# Reshaping a minibinder against a Kyrpidia ThrE domain protein

The target is a threonine/serine exporter ThrE domain-containing protein from Kyrpidia, and the sequence used here may be just one domain of it. The binding site is a largely hydrophobic surface of helices and connecting loops, with arginines at its edges.

Target sequence: MTGLTAAGVLASFLSTLSYAVLSGVPLRALFPAGLGGALAWTVYSIGSAAGIGPVASTFAGALSSAFLAEGLARRMRMPATLFQLSGIIPLVPGTTAFATMRDFVTGDYQRGLADGTMTGFLAGAIAAGLVFAGTAVRGLGRRARDRQAH

Starting binder, 91 residues: DDEELDEMEDEFLARAVRVDIELGRAKALAAIEAGVERLAEGEEDEEEVEKEAILKVGYYIFSHLFIIFIILVVAVDRRRWRRRRRRRRRR

This is the structural model for those sequences.
Amino acid sequence: MTGLTAAGVLASFLSTLSYAVLSGVPLRALFPAGLGGALAWTVYSIGSAAGIGPVASTFAGALSSAFLAEGLARRMRMPATLFQLSGIIPLVPGTTAFATMRDFVTGDYQRGLADGTMTGFLAGAIAAGLVFAGTAVRGLGRRARDRQAH
Amino acid sequence: DDEELDEMEDEFLARAVRVDIELGRAKALAAIEAGVERLAEGEEDEEEVEKEAILKVGYYIFSHLFIIFIILVVAVDRRRWRRRRRRRRRR
Repeated sequence: MTGLTAAGVLASFLSTLSYAVLSGVPLRALFPAGLGGALAWTVYSIGSAAGIGPVASTFAGALSSAFLAEGLARRMRMPATLFQLSGIIPLVPGTTAFATMRDFVTGDYQRGLADGTMTGFLAGAIAAGLVFAGTAVRGLGRRARDRQAH
Repeated sequence: DDEELDEMEDEFLARAVRVDIELGRAKALAAIEAGVERLAEGEEDEEEVEKEAILKVGYYIFSHLFIIFIILVVAVDRRRWRRRRRRRRRR
């Protein structure tokens, strides 16, 4: 439940804003980008509370934020990747990455490998969520053009 | 229009990679500098200070490589989509 606190949602919003500013996202798109980050974190937190596991929760968060990003991209006439990459920043698994390094430094290489593998799975879940959302949206656009060609 | 969006996307992706590399390097250097300062101030546990610095440097580098991986996956996906779009337009 701590992930659904106002502080957690605000931190996610601000983290995404910071990344977007550094990456050169136009000023007019910063607030919508921050909403993407807040959405990703909220969905992740709900999934975690529901007990579906960290990989599935991360995928769901990335997927939901990516769909929002595609919608925002269409409305604002900007590339979806601006919002997609900004939106996943709160999902980056800092705790497992830190645990991986801590385990290796302290000599517990087996646990470090396990933590690193989990970090890799979380990365894959984020990537899968972004790709699925993009493919689905582009697939719908392609089907519309194909129907017009008939 | 599509060319304008593709150009914006390429510029954003290139900047995102540069920013990620620069942030990772800057954070790693700051961790090293903080460790050196603690040793210079006479922190008595030199081994613990060194282990903490190595941990932080590893963490920052690992985390930022993770973000680069995601950027690369997205970039590959976008290039595949652009090629399919160009082939359909030729028809």

The binder's first helix lies against target Leu22 to Val25 and Met78 to Leu85. Its second helix runs from target Val105, past Phe98 and Val92, to Arg138. All structures here are computed, and every verdict on binding is a prediction from a modelled interface, not a measurement.

Each mutant carries one or more replacements in the binder and is compared with the parent, the best design up to that point.

## 1. W81F

W81F leaves predicted affinity about the same. Binder Trp81, on the second helix, rests against target Arg138, and phenylalanine does too. Aromatic rings suit the flat, charged end of arginine, and the smaller ring appears to be enough. The starting design remains the parent.

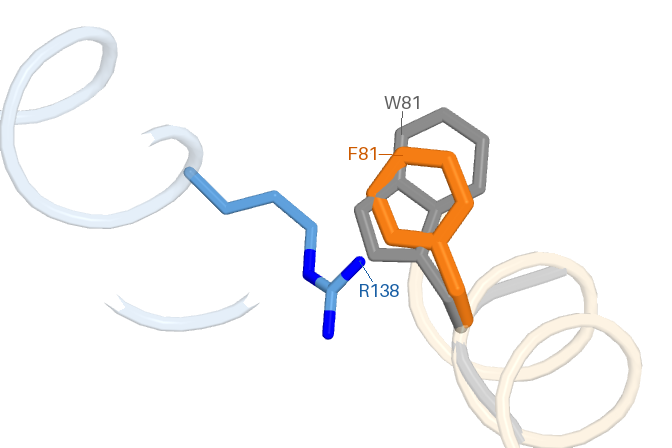
W81F beside target Arg138, with the old side chain in gray, the new one in orange and target residues in blue. Each close-up shows one of several predicted models, with close polar atoms joined by dashes; the text counts only contacts that most of the models share.

## 2. L55T

With L55T, the modelled interaction gets stronger. Binder Leu55, early in the second helix, touches target Phe98, Met101 and Arg102, and threonine keeps the same neighbours, so the contacts do not explain the gain. A compact, partly polar side chain may fit better where greasy residues meet a charged one. Thr55 is carried forward.

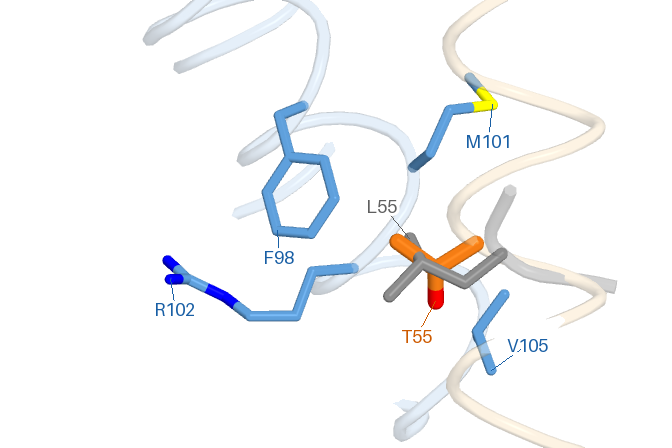
L55T with target Phe98, Met101, Arg102 and Val105.

## 3. I67N/W81Y

I67N/W81Y ranks better and becomes the parent. Binder Ile67 sits against target Val92, whereas asparagine only brushes Tyr19, Ile89 and Val92. Binder Tyr81 keeps the ring contact with target Arg138.

On the first helix, binder Asp20 now touches and hydrogen-bonds to target Tyr19, while on the second, Phe66 loses target Leu122. The new bond could account for the predicted gain, but this mutant alone cannot say which replacement is responsible.

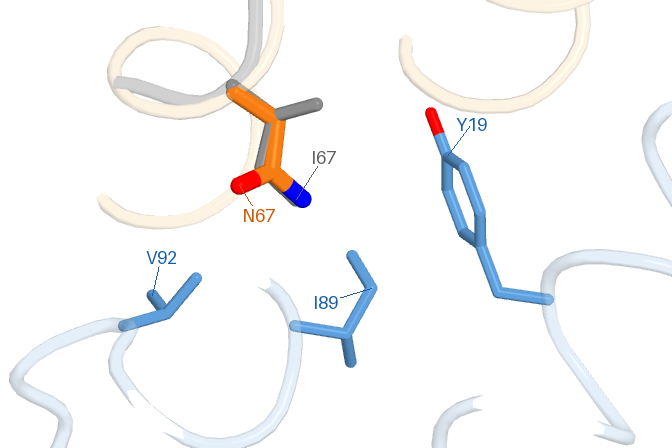
I67N with target Tyr19, Ile89 and Val92.

## 4. F62A/V73I

F62A/V73I is expected to hurt. The ring of binder Phe62 covers target Ala97, Thr100, Met101 and Thr119, and alanine makes no lasting contact there. Binder Ile73 meets target Ala127 more firmly than valine does, and Ile70 picks up target Ile88. Stripping away the ring is the likelier cause of the loss, though the replacements are not tested separately. Neither is kept.

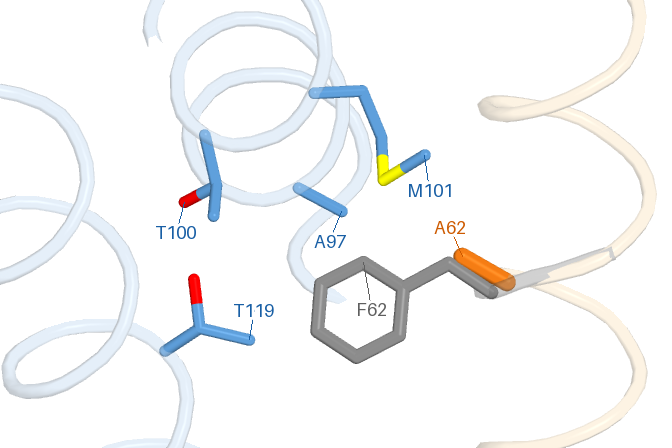
F62A with target Ala97, Thr100, Met101 and Thr119.

## 5. S63Y/R84E

Predicted affinity rises with S63Y/R84E. Binder Ser63 only grazes target Ala97, but tyrosine reaches Val92 and Gly94, where the lack of a side chain leaves room for a ring. Nearby, binder Phe66 trades target Val92, Pro93 and Ile126 for Gly120. Binder Asn67 settles against target Val92, and Val74 against Leu130.

Binder position 84 has no persistent contact as either residue here, although glutamate may suit the target's arginine-rich edge. Either replacement could contribute, and both pass into the parent.

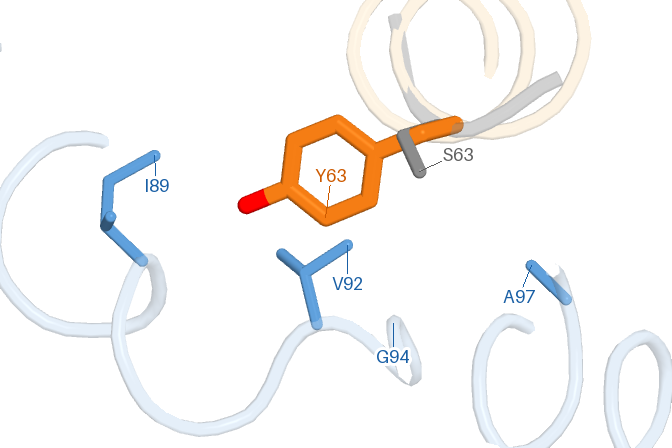
S63Y with target Ile89, Val92, Gly94 and Ala97.

## 6. A16V

A16V brings a predicted loss and is dropped. Alanine and valine at this first-helix position both make only faint contact with target Tyr19 and Ser23. Binder Arg15 gains a hydrogen bond to the backbone of target Ser23, but Asp20 loses its bond to target Tyr19, and Leu5 leaves target Pro79. The branched side chain may nudge the helix out of place.

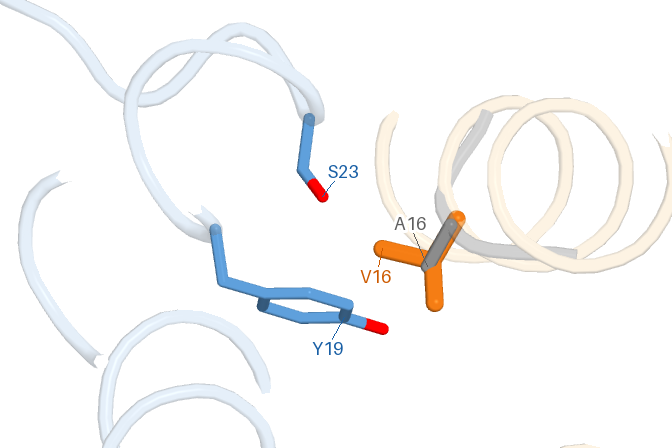
A16V with target Tyr19 and Ser23.

## 7. D20H

D20H is expected to help. In the parent, binder Asp20 hydrogen-bonds to target Tyr19. Histidine preserves that bond and also lays its ring against the tyrosine, while binder Val74 loses target Thr81. Offering both a polar partner and a flat surface plausibly suits tyrosine better than a carboxylate does. His20 joins the parent.

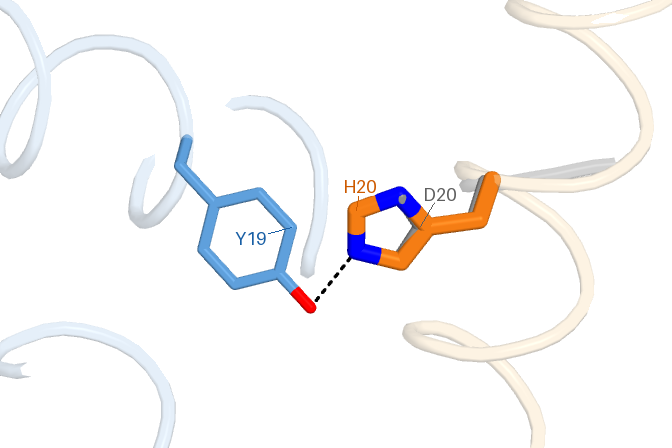
D20H with target Tyr19.

## 8. R15K/T55D/F62Y/Y81F

R15K/T55D/F62Y/Y81F ranks far worse. Binder Lys15 keeps target Ser23 but loses Gly24. Binder Asp55 hydrogen-bonds to the backbone of target Arg102, yet gives up threonine's contacts with Phe98 and Met101. Binder Tyr62 holds the ring's usual patch and adds a bond to the backbone of target Gly116, while Phe81 stays against Arg138.

The new hydrogen bonds do not rescue the mutant. A charge beside the hydrophobic patch at position 55 may be costly, but no replacement is isolated, and the parent stands.

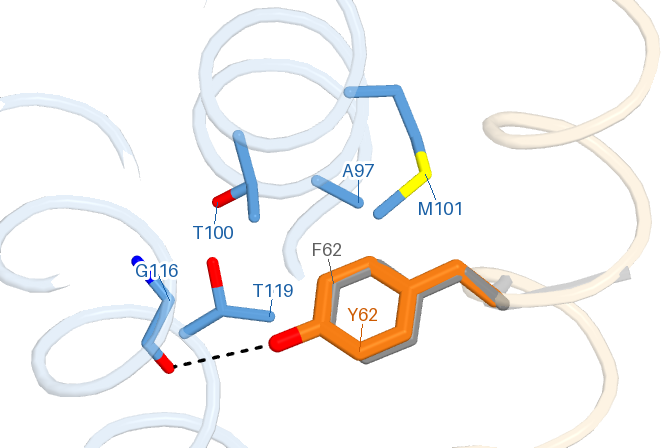
F62Y with target Ala97, Thr100, Met101, Gly116 and Thr119.

## 9. N67I

N67I restores the starting residue, and the modelled interaction gets weaker. Both side chains touch target Val92. With isoleucine, binder Val74 regains target Thr81, but His20 loses its hydrogen bond to target Tyr19.

This mirrors mutant 3, where a bond to Tyr19 appears along with Asn67. Asparagine therefore seems to help indirectly, perhaps by letting the neighbouring helix approach the tyrosine, and it is retained.

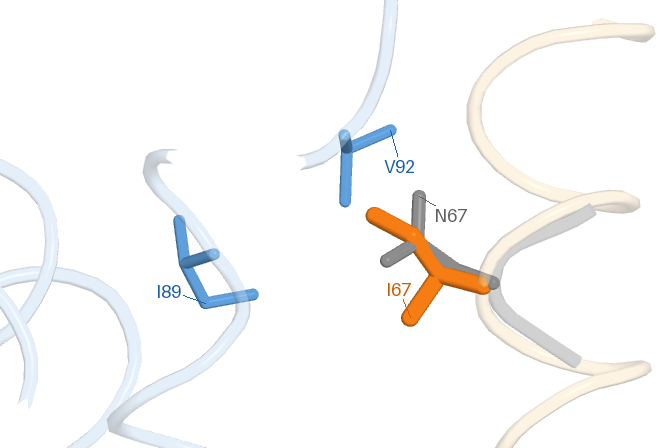
N67I with target Ile89 and Val92.

## 10. V73E

Predicted affinity falls with V73E. In this parent, binder Val73 nestles against target Ala127, which glutamate hardly reaches. The replacement probably trades a useful nonpolar contact for a charge with no partner on a greasy helix face. Val73 stays.

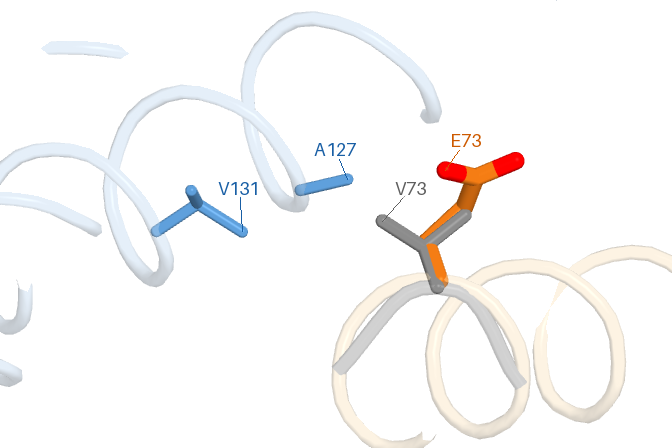
V73E with target Ala127 and Val131.

## 11. I70N/D77S

I70N/D77S produces a large predicted loss. Binder Ile70 lies against target Ala123 and Ile126, whereas asparagine only skims these and other nonpolar residues. Binder Asp77 touches target Val131 and forms a salt bridge with Arg138, and serine keeps neither interaction. Binder Val73 also loses target Ala127, and Phe66 shifts from target Thr119 toward Val92 and Pro93.

A hydrophobic contact and a charge pair disappear together, so their separate costs are unknown. The parent is unchanged.

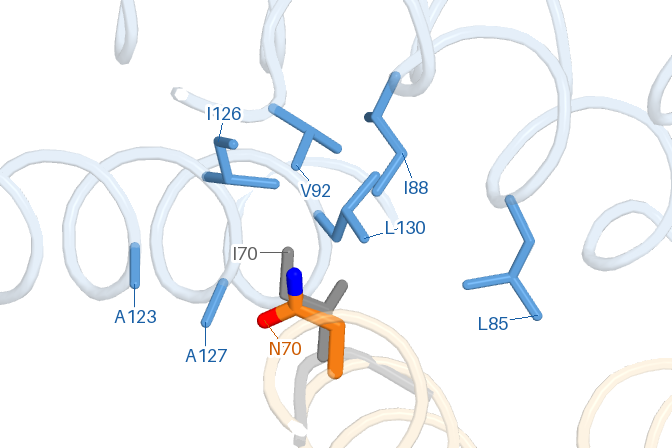
I70N with target Leu85, Ile88, Val92, Ala123, Ile126, Ala127 and Leu130.

## 12. F12H

F12H ranks about level with the parent and is not adopted. Binder Phe12, on the first helix, spans target Ser23, Val25, Thr81, Leu82 and Leu85. Histidine retains only Ser23 and Leu82 but hydrogen-bonds to the Ser23 backbone. Binder Leu13 gains target Thr81, while Val74 loses Leu85. The added bond may offset the reduced nonpolar coverage.

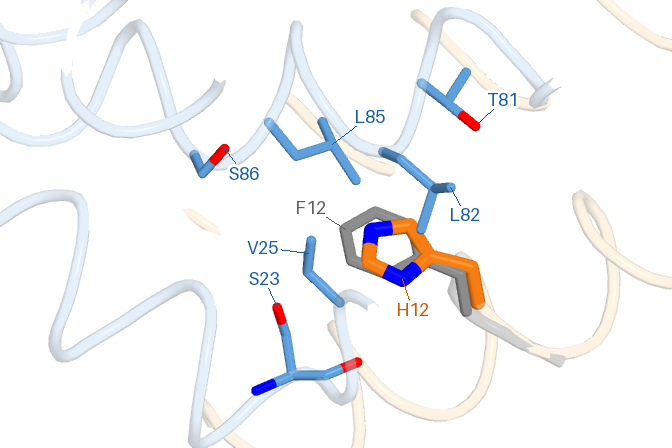
F12H with target Ser23, Val25, Thr81, Leu82, Leu85 and Ser86.

## 13. Y59F

Y59F makes no clear difference to predicted affinity. Either ring at binder position 59 lies over target Gly94, Ala97 and Phe98, and with phenylalanine, binder Tyr63 also reaches target Pro93. The ring seems to do the work, leaving the hydroxyl dispensable. The parent keeps Tyr59.

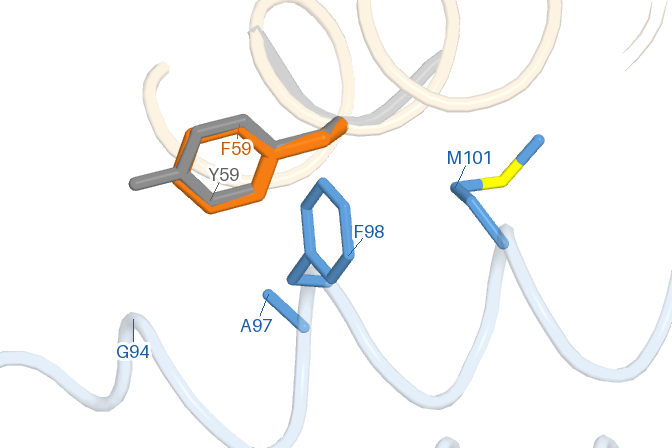
Y59F with target Gly94, Ala97, Phe98 and Met101.

## 14. I54L/Y59F/Y63K/D77E

For I54L/Y59F/Y63K/D77E, the modelled interaction gets weaker. Binder Leu54 touches target Val105 as isoleucine does, and Phe59 keeps its patch. Binder Lys63, however, loses target Gly94 and only grazes Val92. Binder Glu77 still meets target Val131 but lacks the salt bridge to Arg138, and Val73 slips off target Ala127.

Since Y59F is neutral by itself, the lost ring at 63 and the lost charge pair at 77 are the leading suspects. The mutant is set aside.

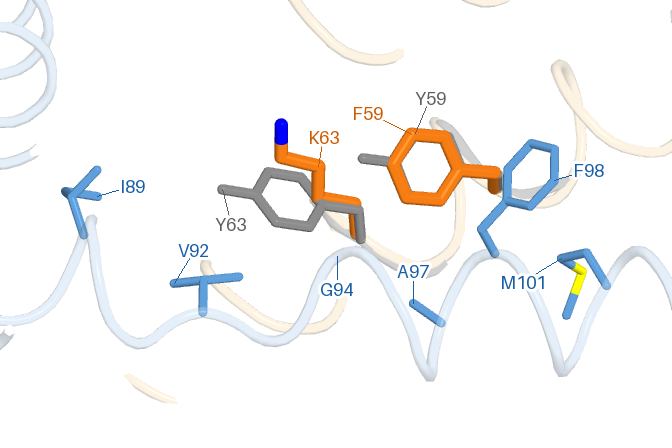
Y59F and Y63K with target Ile89, Val92, Gly94, Ala97, Phe98 and Met101.

## 15. V19P

V19P ranks worse and is not kept. Binder Val19 touches target Leu22. Proline keeps that contact and adds target Tyr19, which also gains a hydrogen bond from the backbone of binder Ala16. In exchange, binder His20 loses its bond to that tyrosine, and Arg15 leaves target Gly24. Proline lacks the backbone amide hydrogen that helices rely on, so local distortion is a plausible cause.

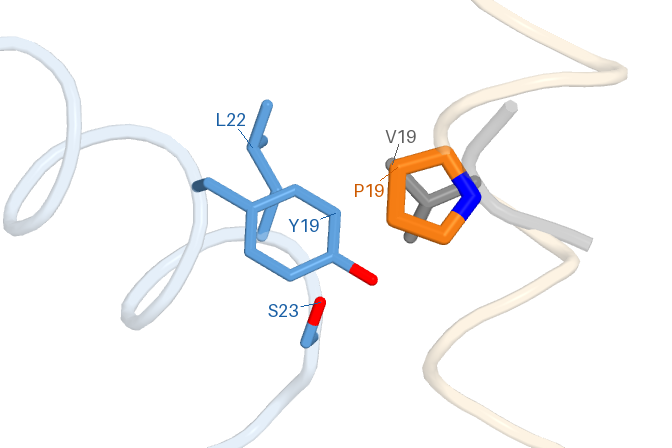
V19P with target Tyr19, Leu22 and Ser23.

## 16. L5Q/F12W/G58Y/D77N

L5Q/F12W/G58Y/D77N ranks far worse, and the model cannot place it reliably on the target, so its contacts are uncertain. In the parent, binder Leu5 touches target Met78, Phe12 sits by target Leu82 and Leu85, Gly58 just reaches target Met101, and Asp77 pairs with target Arg138.

The replacements make a greasy contact polar, add bulk at two sites and remove a charge. Any of these could contribute, and none is carried forward.

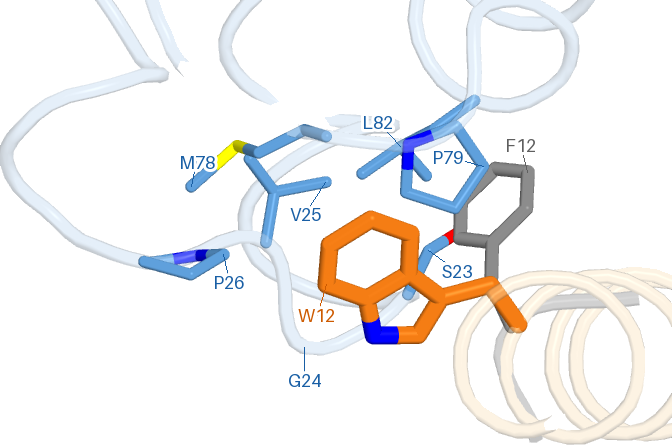
F12W, in an uncertain pose, with target Ser23, Gly24, Val25, Pro26, Met78, Pro79 and Leu82.

## 17. G58L/Y59F/L65G/F66I

G58L/Y59F/L65G/F66I gives a predicted gain and becomes the parent. Binder Leu58 rests firmly against target Met101, which glycine scarcely reaches. Binder Phe59 preserves the ring contacts, and position 65 has no lasting target contact before or after. Binder Phe66 touches target Thr119, Gly120 and Ala123, whereas isoleucine makes only light contacts. Binder Tyr63 gains target Pro93, and Ile54 loses Val105.

Filling the space beside Met101 is an appealing explanation, especially as leucine also favors a helix more than glycine does, but G58L is never tested alone.

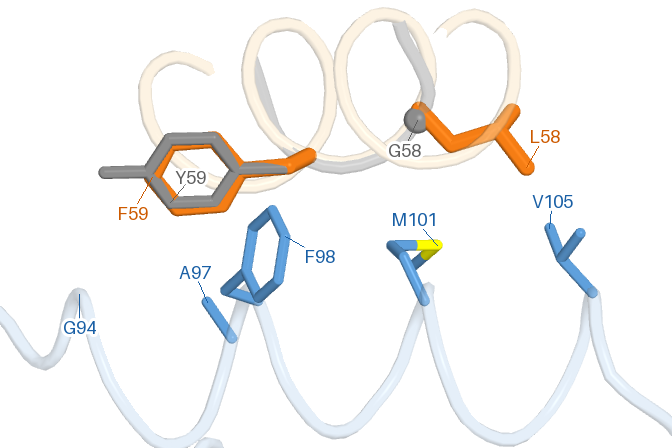
Y59F and G58L with target Gly94, Ala97, Phe98, Met101 and Val105.

## 18. K56S/F59Y/I70Y/R78Y

K56S/F59Y/I70Y/R78Y is expected to hurt. Binder Ser56 loses lysine's faint contact with target Phe98, and Tyr59 keeps the usual patch. Binder Tyr70 extends beyond target Ile126 to Ile88, Val92, Ala123 and Ala127, and hydrogen-bonds to the Ala123 backbone. Binder Tyr78 removes a positive charge near target Arg138 but also loses Thr81.

Elsewhere, binder Phe62 loses target Thr100, Tyr63 loses Pro93, and Val73 loses Ala127. The bulky Tyr70 may gain its contacts by pushing its neighbours away, though the other replacements could share the blame. The parent is retained.

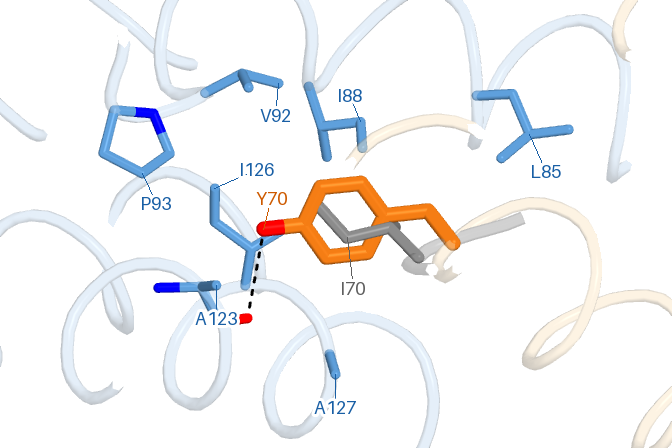
I70Y with target Leu85, Ile88, Val92, Pro93, Ala123, Ile126 and Ala127.

## The final design and what the target favors

The best design is mutant 17, which carries D20H/L55T/G58L/Y59F/S63Y/L65G/F66I/I67N/W81Y/R84E. It ranks far better than the starting binder, and its interface is predicted with confidence.

Final sequence: DDEELDEMEDEFLARAVRVHIELGRAKALAAIEAGVERLAEGEEDEEEVEKEAITKVLFYIFYHGINIFIILVVAVDRRRYRRERRRRRRR

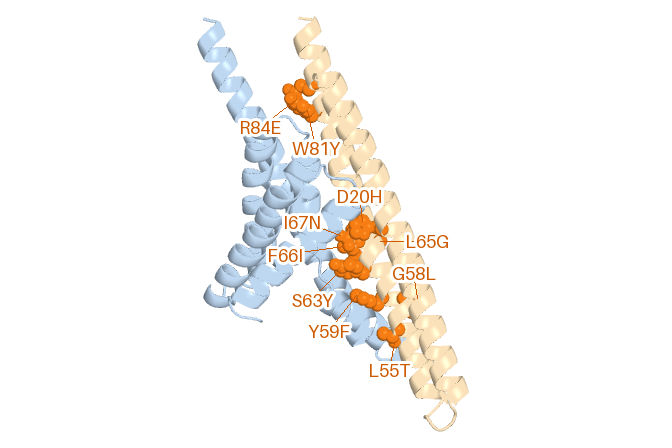
The whole final complex, with the target in pale blue, the binder in pale orange and side chains that differ from the start as orange spheres.

The predictions favor a largely hydrophobic second helix on the binder, with rings at 59, 62 and 63 covering target Val92 to Met101. Phenylalanine and tyrosine serve about equally at 59. The best design adds Leu58 against target Met101, and aliphatic side chains at 70, 73 and 74 against target Ile126, Ala127 and Leu130. Greasier is not always better, however: threonine outranks leucine at 55, and asparagine outranks isoleucine at 67.

On the binder's first helix, the models favor histidine at 20, touching and hydrogen-bonding to target Tyr19, with a small alanine at 16. Position 12 accepts phenylalanine or histidine. At the target's arginine-rich edge, the best design pairs binder Asp77 with Arg138 and Glu84 with Arg142, and holds an aromatic ring at 81 against Arg138.

The predictions argue against a charge at binder position 73, valine at 16 and proline at 19, and every single replacement that breaks the bond from position 20 to target Tyr19 ranks worse. With less certainty, because the replacements come in groups, they also discourage removing the rings at 62 or 63, putting aspartate at 55, swapping Ile70 for a polar or bulky residue, and giving up the Asp77 salt bridge.